User: The target is ferrous iron transport protein A from the Terrabacteria group.

Target sequence: MILPIANTERDYVILEVAGTDKLRQYLASLGIIKGKSLRIMSQGKTGTIILVNETRLALNYDIAKLITIA

Starting nanobody sequence: QVQLVESGGGLAKPGGSLRLSCVATGTSVRIAALGWYRQAPGKDRELVAEILIGGSINYADSVKGRFTISRDDAKNAVYLQMSDLKSEDTAVYYCNILTTRPRGGFYVLGDYWGQGTRVTVSS

A model of the two together, with the target as the first chain:
Amino acid sequence: MILPIANTERDYVILEVAGTDKLRQYLASLGIIKGKSLRIMSQGKTGTIILVNETRLALNYDIAKLITIA
Amino acid sequence: QVQLVESGGGLAKPGGSLRLSCVATGTSVRIAALGWYRQAPGKDRELVAEILIGGSINYADSVKGRFTISRDDAKNAVYLQMSDLKSEDTAVYYCNILTTRPRGGFYVLGDYWGQGTRVTVSS
């Protein structure tokens, strides 16, 4: 499922990251890459807040929708 | 607030040169992924050149060998040096910065765009 529709306060494994090469490489540098785990801290109108590599990161919908998790 | 201001566009003759500048405020170009894109009339926006977060540089095939992207950390700017200009280089050129910004207890990932600077190459 894509990140913006997933339940909060759970850990997920990243299955796929879509987008341009620049965006995918940038996300990978933050730990958002296939096979890594993240925790969804909150979901809201302004986007998704995740915990990844001990960093809390806010993603707007246009970026969050590119991340597929399980 | 992040702001990007492009400059250096204008009219050039075929074979000429221009240097585009993009000065950023509200974020640092050093810790960002950087790009120049262009959009010709009636066409989709396309990548021209990029500096990836790891420092790798990519160019579109159509500009390779003629254009050079660079950054100046002291001036917080990204540049596109254009040489051997051709009529097909006519477009509005856009600066793009992908970066994170601290905000309270978390970071915000943002994809920021400038207003564009027009480049016209004609005889």
């Amino acid at each position: 499922m894509i990140l913006p529709i997933a339940n909060t306060e759970r850990d997920y494994v990243i299955l796929e990251v879509a987008g341009t090469d620049k965006l995918r490489q940038y996300l990978a540098s933050l730990g958002i890459i296939k096979g890594k785990s993240l925790r969804i801290m909150s979901q809201g109108k302004t986007g998704t807040i995740i915990l990844v590599n001990e960093t809390r990161l806010a993603l707007n919908y246009d970026i969050a929708k590119l991340i597929t998790i399980a | 607030q992040v702001q990007l201001v492009e400059s250096g566009g204008g009219l050039a003759k075929p074979g000429g040169s221009l240097r585009l500048s993009c000065v950023a405020t509200g974020t640092s170009v050093r810790i960002a992924a950087l790009g120049w894109y262009r959009q010709a009339p009636g066409k989709d926006r396309e990548l021209v050149a990029e500096i990836l977060i790891g420092g790798s540089i990519n160019y579109a095939d159509s500009v390779k060998g003629r254009f050079t992207i660079s950054r100046d950390d002291a001036k917080n700017a990204v540049y596109l040096q254009m040489s051997d200009l051709k009529s097909e280089d006519t477009a509005v050129y856009y600066c793009n910065i992908l970066t994170t910004r601290p905000r309270g207890g978390f970071y915000v990932l943002g994809d920021y765009w400038g207003q564009g600077t027009r480049v016209t190459v004609s005889s």

All structures and binding effects here are inferred by computation, not observed.

Binder V108, in CDR3, grazes target A58. Is V108A predicted to improve or worsen binding?

Expert: Neither; it looks neutral. Alanine grazes target A58 too, suggesting that valine's extra bulk adds little. The starting design remains the running best.

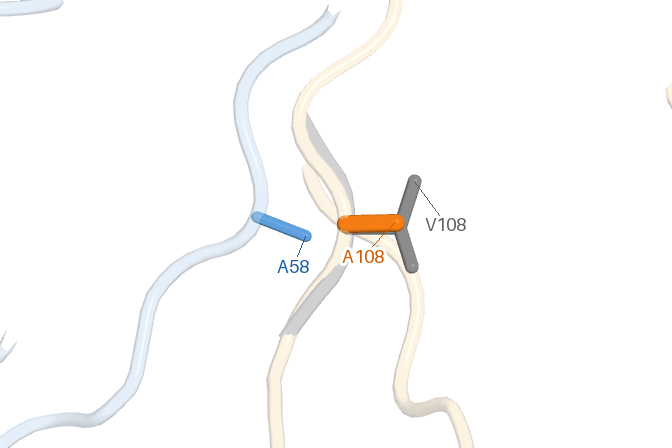
V108A beside target A58, with the old side chain gray, the new one orange and target residues blue. Throughout, dashed lines are the polar contacts of just the one model drawn; the text follows the consensus of the predictions, so the two can differ.

User: Binder L34 grazes target K22, L98 rests against target K22, L23 and Y26, and G105 brushes target R56. Would the L34D/L98Y/G105F variant outcompete the running best?

Expert: No, it is predicted to lose badly. No reliable binding arrangement emerges. Aspartate may disturb the nanobody's core, or tyrosine may crowd the target helix, but the effects cannot be separated.

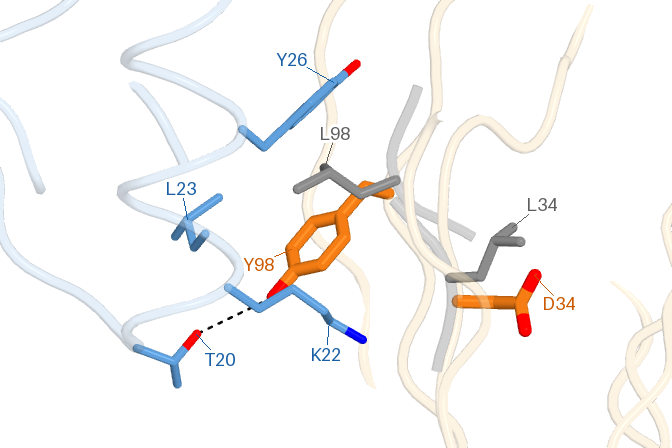
L98Y and L34D with target T20, K22, L23 and Y26.

User: Binder L109, in CDR3, nestles against target Y26, L59 and I63 and shares a backbone hydrogen bond with target A58. Up, down or flat: how does L109G affect predicted binding?

Expert: Down, sharply. The binder can no longer be placed reliably. Glycine probably removes a hydrophobic anchor and loosens the backbone that pairs with the target strand.

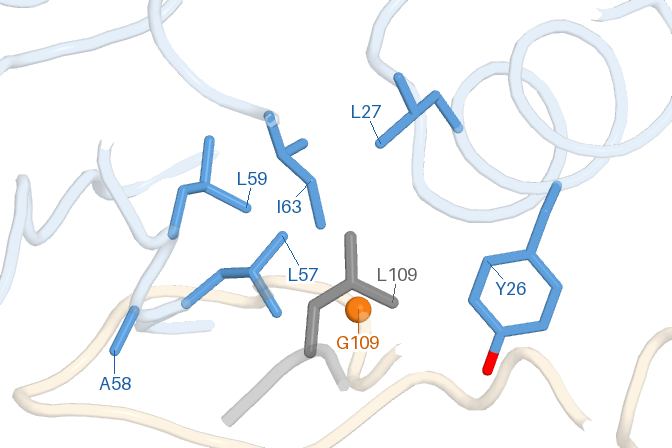
L109G laid onto the earlier pose, with target Y26, A58, L59 and I63.

User: Besides those L109 contacts, binder L52 touches target K22 and Q25, while Y107 touches target T55 and pairs its backbone with target R56 and A58. Does L52E/Y107R/L109N leave affinity intact?

Expert: No, predicted affinity drops steeply, with no dependable pose. A polar residue at the apparent L109 anchor is a plausible cause, though the other substitutions may contribute.

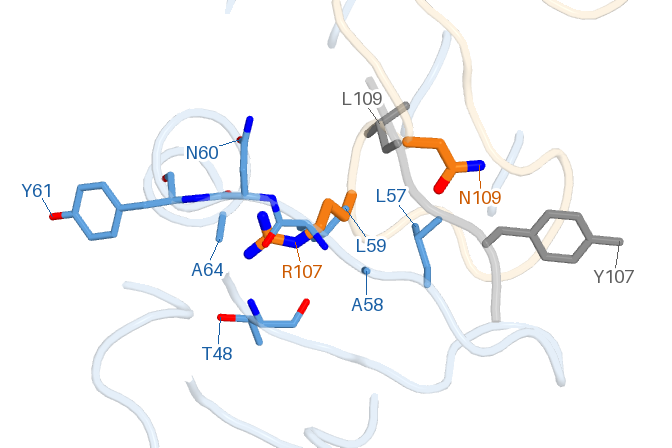
L109N and Y107R laid onto the earlier pose, with target L57, A58 and L59.

User: Does Y107L, at that same CDR3 position beside target T55, cost us any binding?

Expert: No, it gains predicted binding and becomes the running best. Leucine keeps the contact with target T55 and the backbone bonds to R56 and A58. The ring seems unnecessary, though these unchanged contacts don't explain the gain.

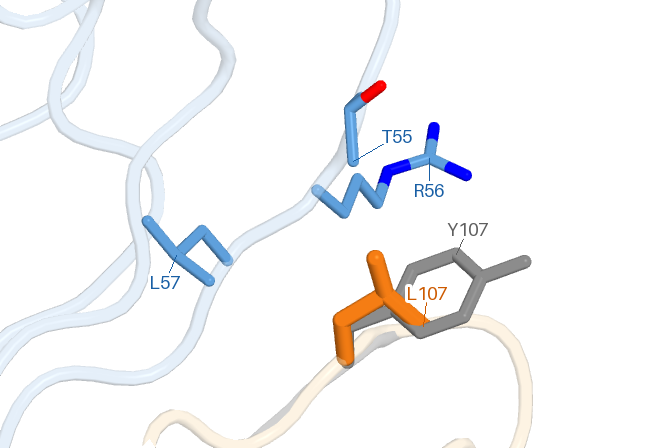
Y107L with target T55, R56 and L57.

User: Binder I53, in CDR2, lies against target Q25, Y26 and S29, and G105 brushes target R56. Does I53L/G105F improve or worsen binding?

Expert: It greatly worsens predicted binding. L53 keeps only target Y26, and F105 still just brushes target R56. Isoleucine's branching may fit the helix better, or the loop may need glycine's flexibility.

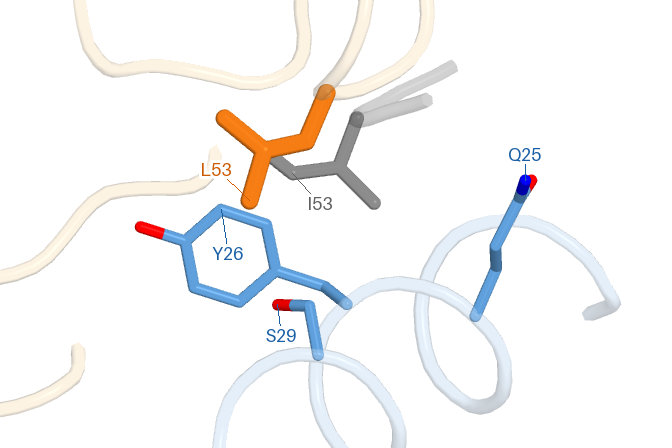
I53L with target Q25, Y26 and S29.

User: Binder A32 grazes target Y26, while T100 leans on that tyrosine and hydrogen-bonds to it through the backbone. Would A32S/T100V outcompete the running best?

Expert: Yes, it is predicted to, and both substitutions carry forward. S32 still grazes target Y26, and V100 keeps the backbone bond but loses the packing. These contacts leave the gain unexplained.

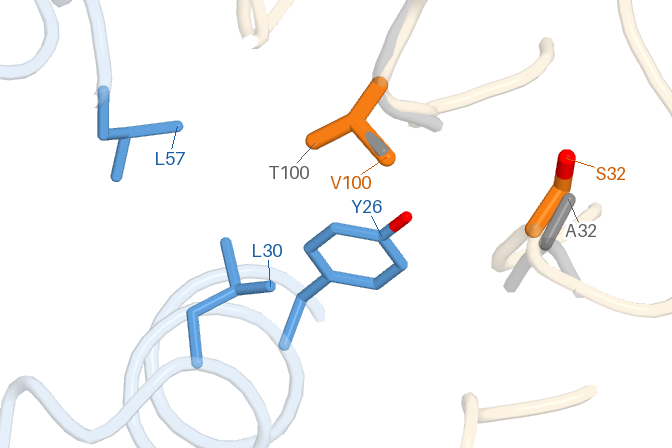
T100V and A32S with target Y26, L30 and L57.

User: Binder S32 grazes target Y26, I53 covers target Q25, Y26 and S29, and F106 meets target I49 and R56. Up, down or flat for S32D/I53L/F106W?

Expert: Far down, in the prediction. D32 has no stable contact, L53 again keeps only target Y26, and W106 retains phenylalanine's partners. Despite new contacts elsewhere, binder I31 and V100 lose their backbone bonds to target Y26, and L98 leaves target K22. I53L is again a suspect, but is not isolated.

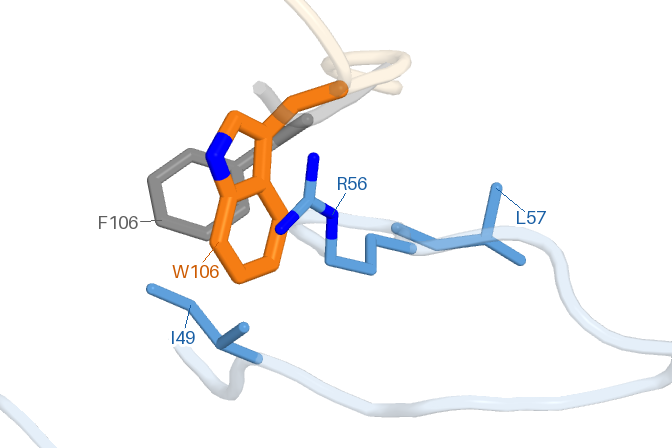
F106W with target I49, R56 and L57.

User: Binder V100, in CDR3, makes a backbone bond to target Y26. Does V100F leave affinity intact?

Expert: No, modelled affinity falls sharply. The ring reaches target Y26, L30 and L57, and binder L107 also meets L57. However, the backbone bond disappears, as does binder Y37's hydrogen bond to target K22. The added bulk probably pushes these partners out of alignment.

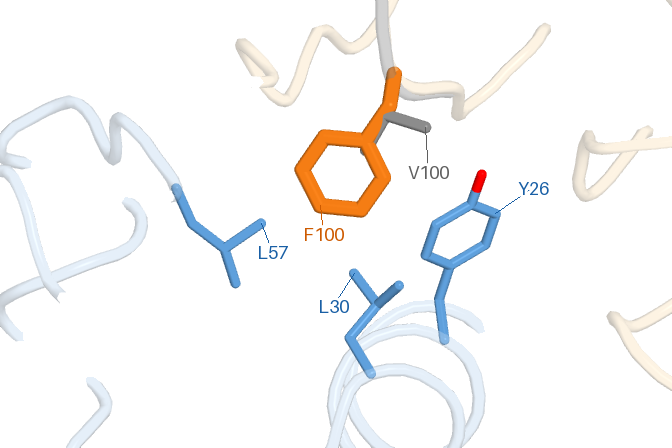
V100F with target Y26, L30 and L57.

User: Binder G54, R101 and D111 have no lasting contact with the target. Does G54N/R101H/D111E cost us anything?

Expert: No, computed binding improves, making this the running best. N54 in CDR2 hydrogen-bonds to target Q25, E111 in CDR3 forms a salt bridge with target K22, and H101 stays unengaged. Either new polar contact could help, but this variant cannot assign credit.

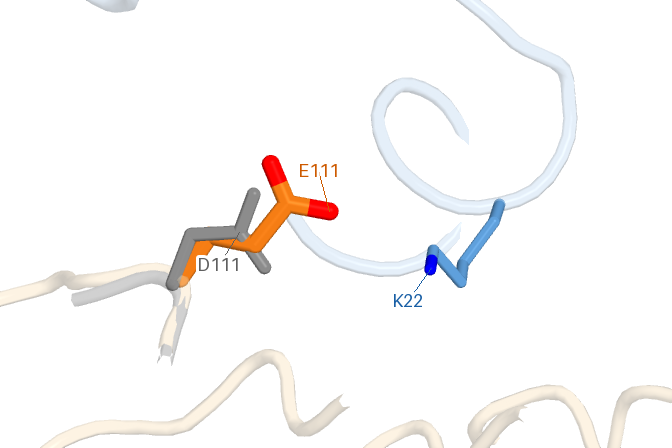
D111E with target K22.

User: Binder F106 rests on target I49, R56 and A58, V108 grazes target A58, and E111 pairs with target K22. Does F106Q/V108T/E111R improve or worsen binding?

Expert: It worsens predicted binding severely, leaving no trustworthy pose. Glutamine may forfeit hydrophobic packing on the target strands, while arginine may repel target K22.

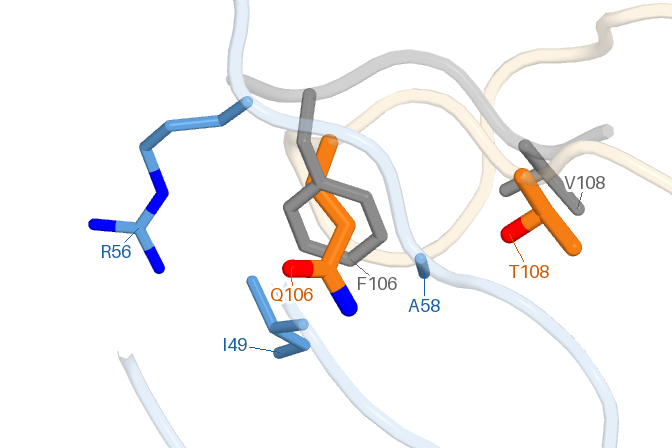
F106Q and V108T with target I49, R56 and A58.

User: Binder L107 touches target T55 and pairs with the backbone of target R56 and A58. Would L107M outcompete the running best?

Expert: Plausibly not; they are predicted to be evenly matched, so leucine stays. Methionine keeps the same contacts, probably because it is similarly sized and the hydrogen bonds use only backbone.

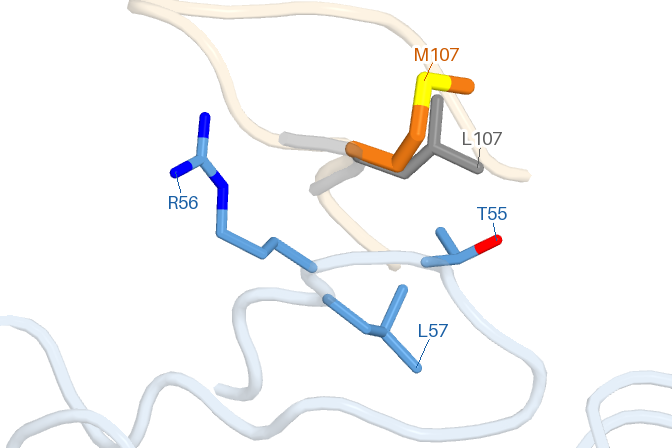
L107M with target T55, R56 and L57.

User: Binder A33, in CDR1, sits against target K22. Up, down or flat for A33G?

Expert: Predicted binding goes down. Glycine only skims target K22 and Y26, and binder Y37 and N54 lose their hydrogen bonds to target K22 and Q25, respectively. Alanine's methyl group likely helps seat the helix.

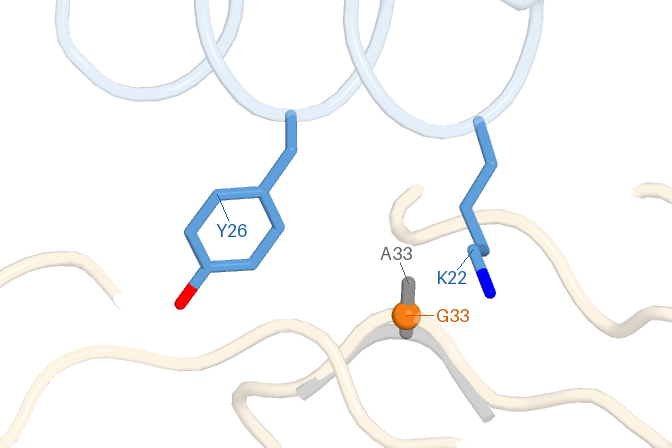
A33G with target K22 and Y26.

User: Binder S32 and T99 graze target Y26, and L107 runs along target T55, R56 and A58. Does S32I/T99L/L107V leave affinity intact?

Expert: No, expected affinity drops heavily. Without a reliable pose, contacts cannot tell us which substitution is responsible.

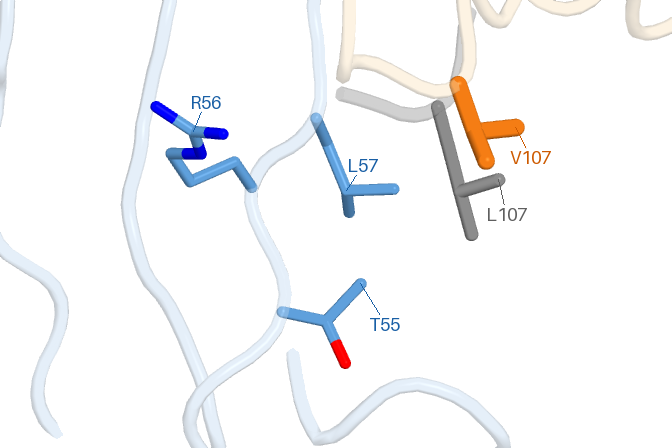
L107V with target T55, R56 and L57.

User: Binder L52, in CDR2, presses against target K22, and T99 brushes target Y26. Does L52T/T99I cost us binding?

Expert: Yes, much predicted binding is lost. Neither new residue holds a contact, and the binder shifts. Some contacts form elsewhere, but binder I31 loses its bond to target Y26, and I53 leaves target Q25 and S29. Threonine may be too short to support the lysine's hydrocarbon stem, though T99I could also matter.

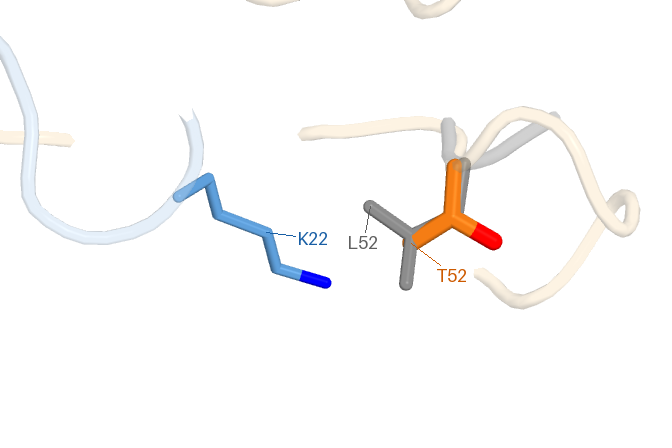
L52T with target K22, the old binder laid onto the new pose.

User: Binder S32 grazes target Y26, V100 bonds to it, and F106 covers target I49, R56 and A58. Does S32R/V100I/F106S improve or worsen binding?

Expert: It worsens modelled binding greatly. R32 settles against target Y26 and L107 reaches target L57, but binder positions 31 and 100 lose their backbone bonds. S106 keeps only target R56, and I53 leaves target Q25 and S29. Crowding around the tyrosine and loss of the phenyl ring may both contribute.

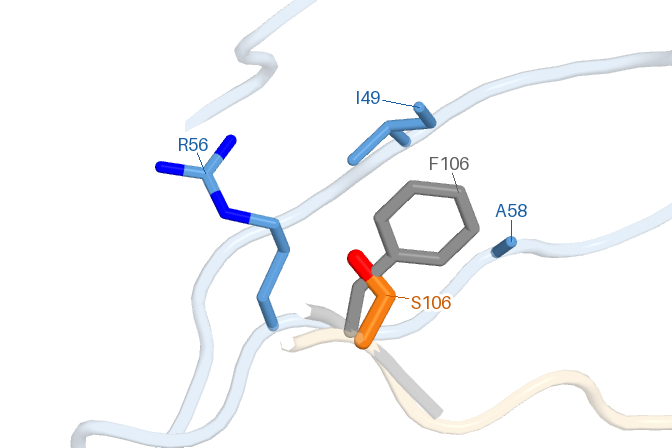
F106S with target I49, R56 and A58.

User: Binder E111 forms a salt bridge with target K22. Would E111D outcompete the running best?

Expert: Plausibly not; they look evenly matched in the prediction, so E111 stays. The shorter aspartate loses the bridge at no clear cost, suggesting that the earlier gain owes more to G54N, R101H or both.

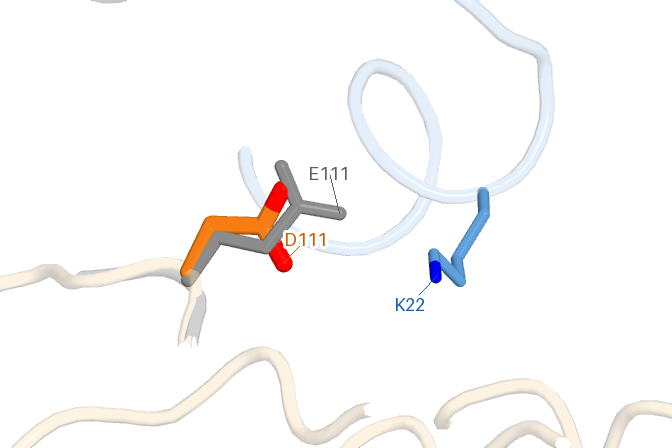
E111D with target K22.

User: Which design is best overall?

Expert: The one carrying A32S, G54N, T100V, R101H, Y107L and D111E. It is predicted to bind far better than the start, with a confidently modelled interface.

Final sequence: QVQLVESGGGLAKPGGSLRLSCVATGTSVRISALGWYRQAPGKDRELVAEILINGSINYADSVKGRFTISRDDAKNAVYLQMSDLKSEDTAVYYCNILTVHPRGGFLVLGEYWGQGTRVTVSS

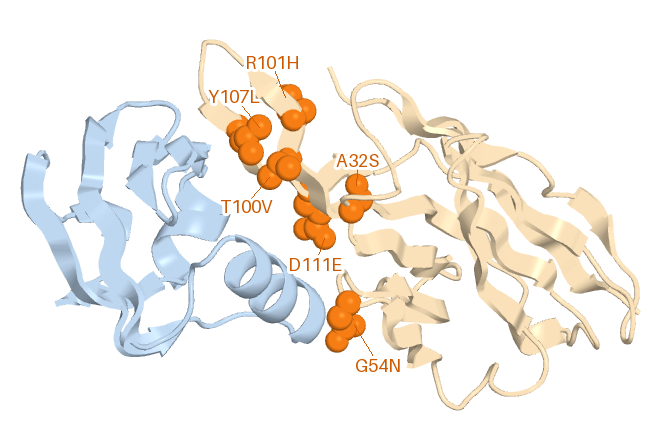
The final complex, with the target pale blue, the binder pale orange and side chains that differ from the start as orange spheres.

User: What does this target want from a binder?

Expert: The predictions favor a CDR3 whose backbone pairs with target R56 and A58 through binder positions 107 and 109. Position 109 appears to need a hydrophobic anchor such as leucine, while 107 prefers leucine or methionine to tyrosine. Binder F106 adds aromatic packing over the strands.

On the target helix, they favor small A33 and aliphatic L52, I53 and L98 from the binder, though only A33 is tested alone. Binder Y37 and N96 hydrogen-bond to target K22, N54 to target Q25, and the backbones of I31 and V100 to target Y26. The salt bridge from binder E111 looks optional.

They disfavor glycine at binder positions 33 and 109 and a bulky ring at 100. Combined substitutions also caution, less directly, against I53L and polar replacements at 52, 106 and 109. Extra packing is not favored when it displaces the hydrogen bonds around target K22 and Y26.